# Substitutions in an antibody Fv against a Hahella DUF6916 protein

The target is a DUF6916 domain-containing protein from Hahella.

Target sequence: MFTHDQFQSNQDKTFYATYDSSQPPLELTLVEVSDKKELGGGFESFSVIFKAGKDKGLMPQQTCAVKNDNCGAHDIFIVPVAEKDDCYLYESVFSYKVGN

Starting Fv, with heavy chain (HC) and light chain (LC) each numbered sequentially: VH: EVTLKESGPALVKPTQTLTLTCTFSGFSLSDLSVGVGWIRQPPGKALEWLANIDHEDKKQYNPSLKNRLTISKDTSKNQVVLTMTNMDPVDTATYYCARVYFTNYDVWGQGTMVTVSS VL: DIQMTQSPSSLSASVGDRVTITCLASEDIFRILAWYQQKPGKAPKLLIFAARLLQSGVPSRFSGSGSGTDYTLTISSLQPEDFATYYCQQGFLFRYTFGGGTKVEIK

The two are predicted to dock like this:
Amino acid sequence: MFTHDQFQSNQDKTFYATYDSSQPPLELTLVEVSDKKELGGGFESFSVIFKAGKDKGLMPQQTCAVKNDNCGAHDIFIVPVAEKDDCYLYESVFSYKVGN
Amino acid sequence: EVTLKESGPALVKPTQTLTLTCTFSGFSLSDLSVGVGWIRQPPGKALEWLANIDHEDKKQYNPSLKNRLTISKDTSKNQVVLTMTNMDPVDTATYYCARVYFTNYDVWGQGTMVTVSS
Amino acid sequence: DIQMTQSPSSLSASVGDRVTITCLASEDIFRILAWYQQKPGKAPKLLIFAARLLQSGVPSRFSGSGSGTDYTLTISSLQPEDFATYYCQQGFLFRYTFGGGTKVEIK
């Protein structure tokens, strides 16, 4: 699983999402990493925002294989959350148990 | 400007099939980012999701009603059609169509009241 | 199916009050949650999407928060035009569910 530190160290870097084997990977730029938030029961959460150009259209909510040269590759759930003039914004929310 | 308008009968008898048409403008279902959905609201009650259709003709139905619902589209006419079989007086409601943008209904039609009675 | 429990079912408040409305999902919906305002005789209007993002043209006194199963809509300073019924809606995995609604009445 990607860690909060991995995302913080790679702000503004490119991640690659593969969700359709017939297409080149979607280029995601990491533009926001939230602070960690306690959820209770020993769980923590944070979220990240990516942006992507509109040239491949809108990617619907799904699990993608996402990779970055510094962080490796992991399957993460990605959700489109906004449209801007030249891009779409996507959010991934991470929830995990601390310590165990 | 994006607009949607519902059309269909105001009165339906029990057991009949309801057919509603949503006619929209300002967007197209060939657009990869949008879909159209149907939501109903019985008088004085909460909103209830019925069905969605997207540009790829992927369809989603409320599981409790899916045996009674069919959604289809005509992209060239900017229309989406909802069919609901075996109507009952409890199905009396205002029926809305709305644009699905991401996972949200960002623009709604004005709604059409359908009464189911003898 | 994901159930959305909205509370309170109704409330009365004065102009200028801070109003808070809560939705609880039966499972994690990953912030795939919207808030709608509906005035009598009108179609619903989208206020908040992705749990926390403000729809264009919506006044900044409206805000949304939450993650996991617990979500909140806040009106920081209630105005007379905010008399309405409010609904939450989840869309996780394209299975859409609305909350039961909260009627906000102005004193």

All structures and binding effects described here come from computation, not from measurement.

## Step 1: LC Ile32→Phe

With LC Ile32→Phe, computed binding goes down. In the starting design, which serves as the first template, this CDR-L1 isoleucine rests against target Phe77 and Val79. The variant cannot be placed reliably on the target, so its contacts are unknown. Phenylalanine is also hydrophobic, which suggests that the difficulty is its size or shape. Ile32 stays.

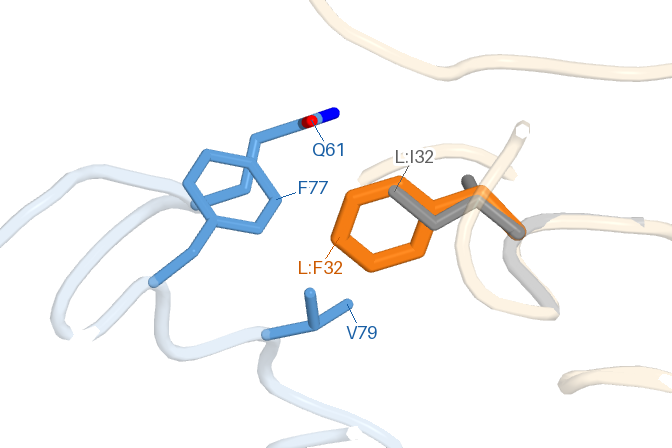
LC Ile32→Phe overlaid on the template's pose, with the old side chain in gray, the new one in orange, and target Gln61, Phe77 and Val79 in blue. These views use one predicted model apiece and draw its polar contacts as dashes; the text follows the consensus of the predictions, so the two can differ.

## Step 2: LC Ala50→Trp

LC Ala50→Trp scores below the template. The methyl group of this CDR-L2 alanine sits against Val81, on a target strand. No dependable binding geometry emerges for the tryptophan variant, but a gap that suits a methyl group plausibly has no room for an indole. The template keeps alanine.

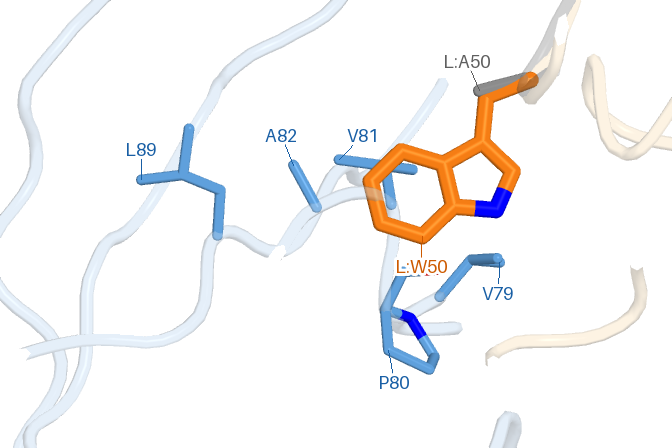
LC Ala50→Trp overlaid on the template's pose, near target Val79, Pro80, Val81 and Ala82.

## Step 3: LC Phe94→Tyr

Predicted binding is improved by LC Phe94→Tyr. In CDR-L3, the phenylalanine lies against Gln61 in a target loop. Tyrosine preserves that contact, reaches target Pro60 and forms a hydrogen bond to the Gln61 backbone. The added hydroxyl probably explains the gain, supplying a polar anchor while the ring stays in contact. This variant becomes the template.

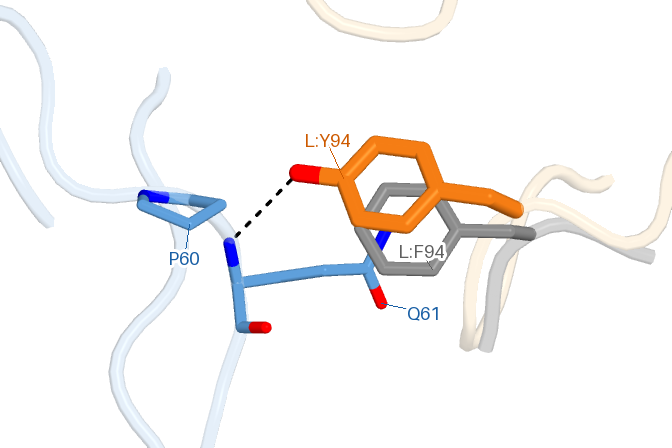
LC Phe94→Tyr beside target Pro60 and Gln61.

## Step 4: LC Leu53→Ile

The LC Leu53→Ile variant is expected to be a much weaker binder. In the template, this CDR-L2 leucine only grazes target Val81, and the modelled placement of the variant is uncertain. So faint a contact does not explain so large a drop. Isoleucine branches closer to the backbone and might disturb the loop. Leu53 is retained.

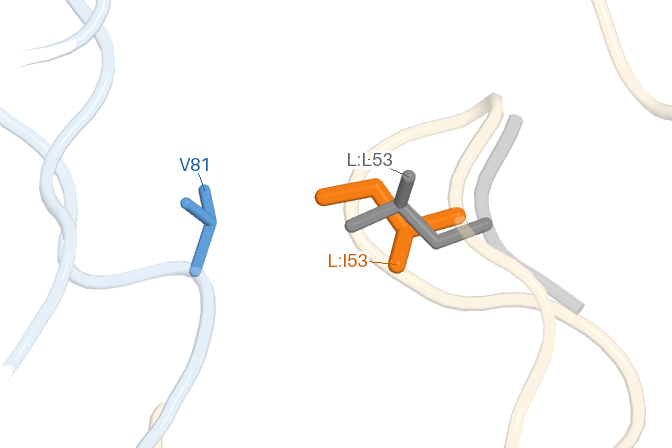
LC Leu53→Ile beside target Val81.

## Step 5: LC Phe30→Pro

LC Phe30→Pro underperforms in silico by a wide margin. The CDR-L1 phenylalanine leans on target Phe77, whereas the proline variant yields no trustworthy complex. Proline removes the aromatic ring and restricts the backbone, and either effect could be responsible. The template is unchanged.

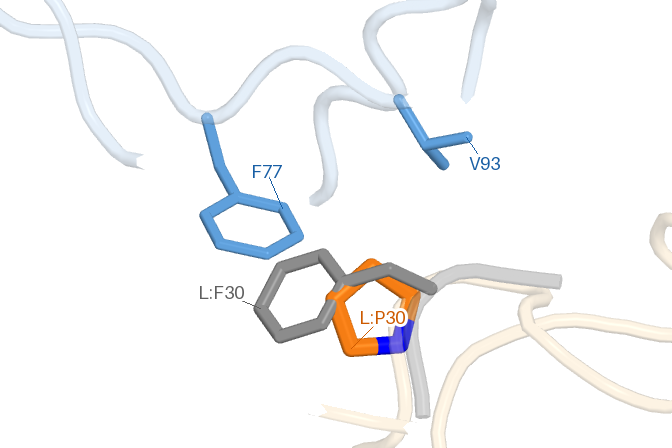
LC Phe30→Pro with target Phe77 and Val93.

## Step 6: LC Phe92→Glu

Computed binding goes down sharply with LC Phe92→Glu. This CDR-L3 phenylalanine is another of the side chains gathered around target Phe77. The variant's contacts cannot be read with confidence, but placing a carboxylate against a nonpolar patch would probably cost both packing and hydration. Phe92 stays.

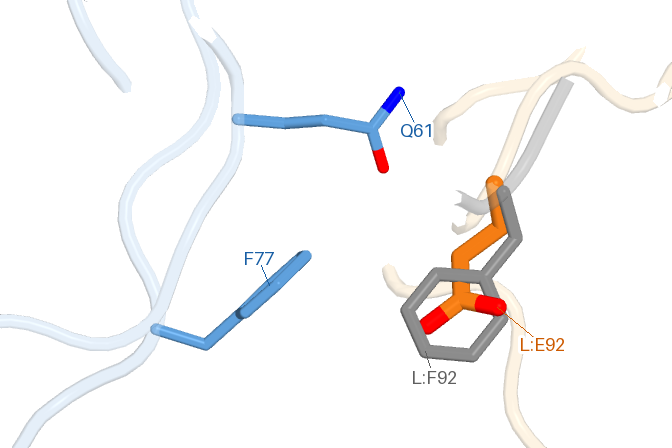
LC Phe92→Glu overlaid on the template's pose, near target Gln61 and Phe77.

## Step 7: HC Asn104→Tyr + LC Arg31→His

Together, HC Asn104→Tyr + LC Arg31→His score far above the template. In CDR-L1, Arg31 forms a salt bridge with target Glu91, hydrogen-bonds to target Ser47 and touches target Val93. Histidine keeps the Val93 contact and lies against Glu91 with a hydrogen bond, giving up the salt bridge and the link to Ser47. Elsewhere, LC Arg52 gains a salt bridge with target Glu32.

At HC position 104, in CDR-H3, neither residue contacts the target consistently. The compact histidine may let the light chain settle better, or the tyrosine may support its own loop, but the gain cannot be assigned to either substitution alone. Both enter the template.

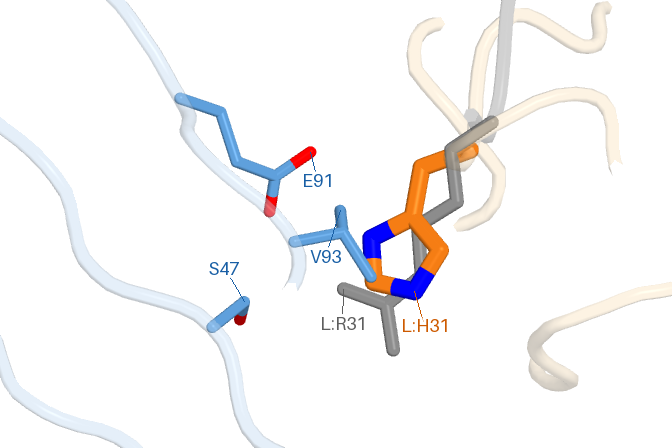
LC Arg31→His with target Ser47, Glu91 and Val93.

## Step 8: HC Tyr101→Phe

HC Tyr101→Phe leaves predicted binding essentially unchanged. The CDR-H3 tyrosine rests on target Glu83 and hydrogen-bonds to it, while phenylalanine keeps only the packing. That hydrogen bond seems to add little, perhaps because water serves the carboxylate about as well. The template keeps tyrosine.

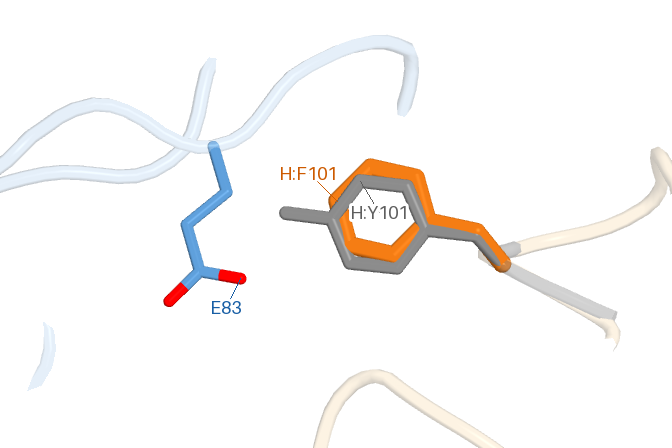
HC Tyr101→Phe beside target Glu83.

## Step 9: LC Tyr94→Asn

Predicted binding is reduced by LC Tyr94→Asn. Tyrosine lies along target Gln61 and bonds to its backbone, but asparagine only brushes that residue. Read alongside step 3, this suggests that a polar group is not enough: the ring provides both contact surface and the reach to deliver the hydroxyl. Tyr94 is carried forward.

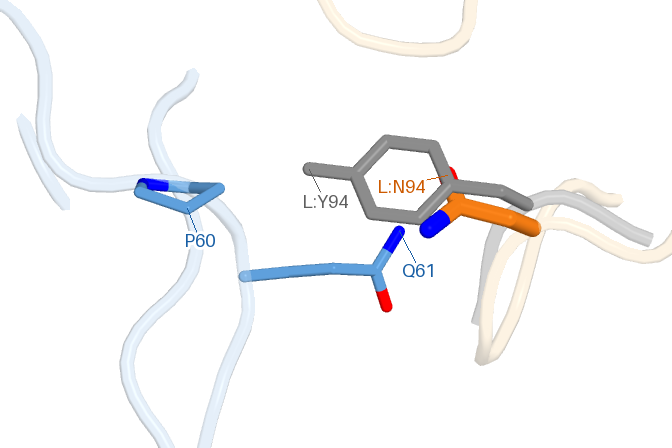
LC Tyr94→Asn beside target Pro60 and Gln61.

## Step 10: LC Ala50→Tyr

LC Ala50→Tyr scores far below the template. Alanine still meets target Val81, and the tyrosine variant has no well-defined position on the target. Tryptophan and tyrosine both lower computed binding here, which points to a lack of space. Ala50 remains.

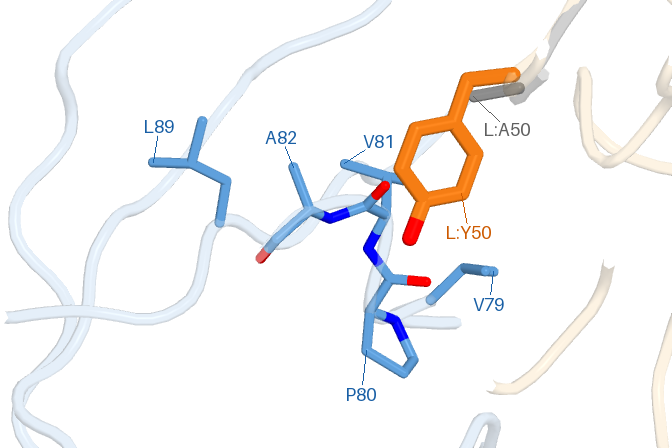
LC Ala50→Tyr overlaid on the template's pose, near target Val79, Pro80, Val81 and Ala82.

## Step 11: HC Tyr101→Lys

With HC Tyr101→Lys, computed binding goes up. Lysine maintains the packing against target Glu83 and replaces tyrosine's hydrogen bond with a salt bridge. Since tyrosine and phenylalanine score alike, this site appears to reward a complementary charge more than a neutral hydrogen bond, and it does not seem to need a ring. Lys101 joins the template.

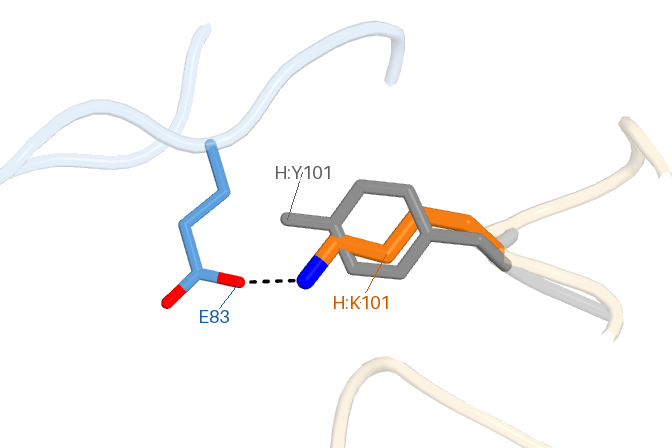
HC Tyr101→Lys beside target Glu83.

## Step 12: HC Tyr104→Leu

HC Tyr104→Leu is expected to give a far weaker binder. In this template the tyrosine makes only glancing contact with target Val81, and leucine makes no lasting contact. The variant also loses a close approach between HC Asp31 and target Glu83, although separating like charges should, if anything, help. The contacts therefore do not account for the result. Tyrosine may act indirectly by shaping CDR-H3, and it is kept.

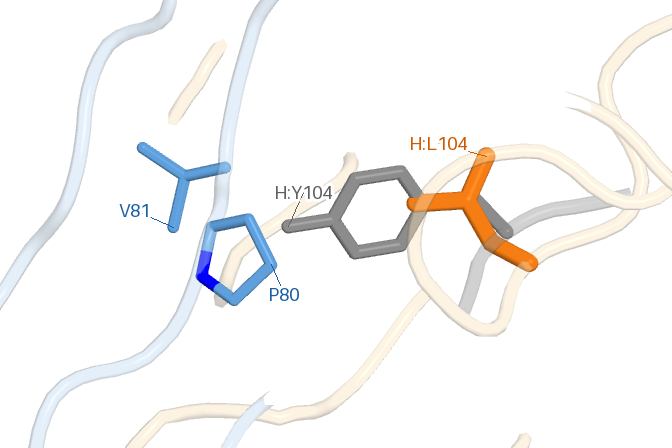
HC Tyr104→Leu with target Pro80 and Val81.

## Step 13: LC Arg52→Trp + LC Leu93→His

The pair LC Arg52→Trp + LC Leu93→His strongly underperforms in silico. Arg52, in CDR-L2, forms salt bridges with target Glu32 and Glu91, whereas tryptophan finds no stable partner. In CDR-L3, histidine preserves the backbone hydrogen bond to target Gln61 but loses leucine's contact with target Phe77. The lost charge pairing, the lost hydrophobic contact or both could cause the drop. Neither substitution is adopted.

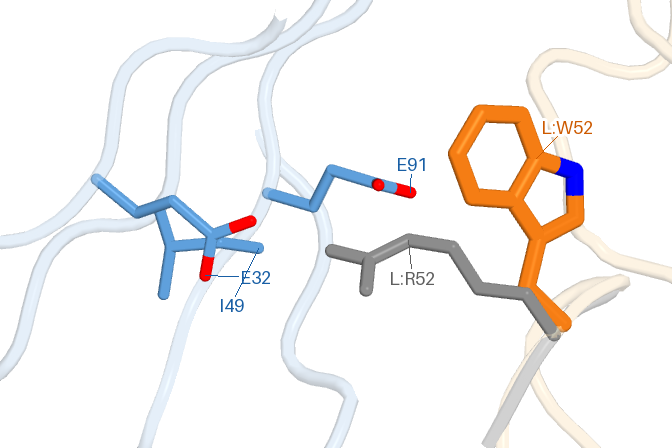
LC Arg52→Trp with target Glu32, Ile49 and Glu91.

## Step 14: LC Ile32→Leu

Predicted binding is greatly reduced by LC Ile32→Leu. Isoleucine touches both Phe77 and Val79 of the target, while leucine reaches only Val79. Because both this isomer and the larger phenylalanine score lower, the site seems to select for shape beyond simple hydrophobicity. Ile32 is retained.

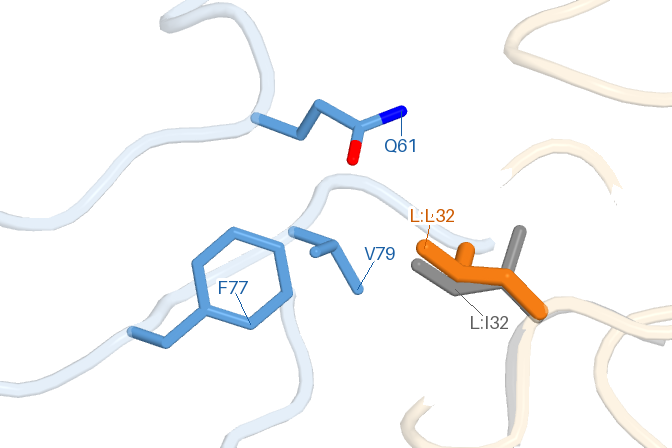
LC Ile32→Leu with target Gln61, Phe77 and Val79.

## Step 15: HC Ser33→Leu

HC Ser33→Leu scores far below the template, in which this CDR-H1 serine hydrogen-bonds to target Glu83. Leucine trades that bond for contact with target Leu58. In addition, HC Lys101 no longer packs against Glu83, and HC Phe102 loses touch with target Tyr88. The bulkier side chain may displace its neighbours, costing more than its new contact returns. Ser33 stays.

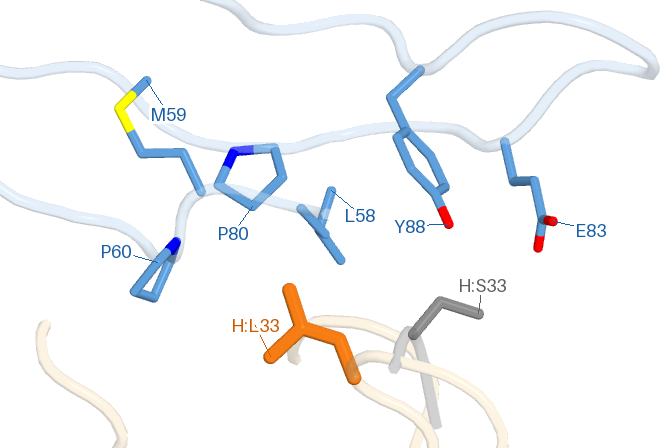
HC Ser33→Leu with target residues including Leu58, Glu83 and Tyr88.

## The resulting design

The best design overall is the template from step 11, carrying HC Tyr101→Lys + HC Asn104→Tyr + LC Arg31→His + LC Phe94→Tyr. It is expected to be a much stronger binder than the start, and its interface is modelled with confidence.

Final sequence: VH: EVTLKESGPALVKPTQTLTLTCTFSGFSLSDLSVGVGWIRQPPGKALEWLANIDHEDKKQYNPSLKNRLTISKDTSKNQVVLTMTNMDPVDTATYYCARVKFTYYDVWGQGTMVTVSS VL: DIQMTQSPSSLSASVGDRVTITCLASEDIFHILAWYQQKPGKAPKLLIFAARLLQSGVPSRFSGSGSGTDYTLTISSLQPEDFATYYCQQGFLYRYTFGGGTKVEIK

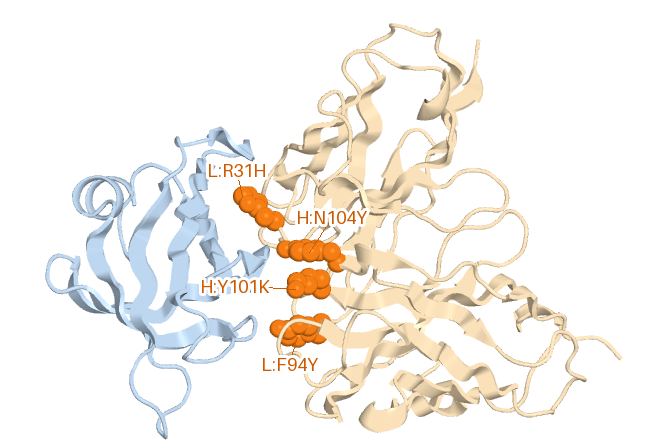
The whole final complex, with the target in pale blue, the binder in pale orange and the side chains that differ from the start as orange spheres.

## What this target wants from a binder

On the hydrophobic strand surface around target Phe77 and Val79, the predictions favor closely fitted nonpolar side chains: LC Phe30, Ile32 and Phe92, and probably LC Leu93. Next to target Val81, they favor the small LC Ala50. HC Phe102 spans target Leu58, Pro80 through Glu83, and Tyr88, although no substitution tests its importance.

The target's acidic residues are best met with positive or polar partners. HC Lys101 and Ser33 engage target Glu83, and LC Arg52 pairs with target Glu32 and Glu91. LC His31 also bonds to Glu91, though it and Arg52 are varied only in double substitutions. At target Gln61, the predictions favor the ring and hydroxyl of LC Tyr94, alongside backbone hydrogen bonds from LC Gly91 and Leu93.

The predictions argue against bulk at LC 50 or HC 33, proline at LC 30, negative charge at LC 92 and a short polar side chain at LC 94. They also favor keeping HC Tyr104 and LC Leu53 despite their sparse contacts. Even exchanging leucine and isoleucine, at LC 32 or LC 53, carries a large cost in computed binding.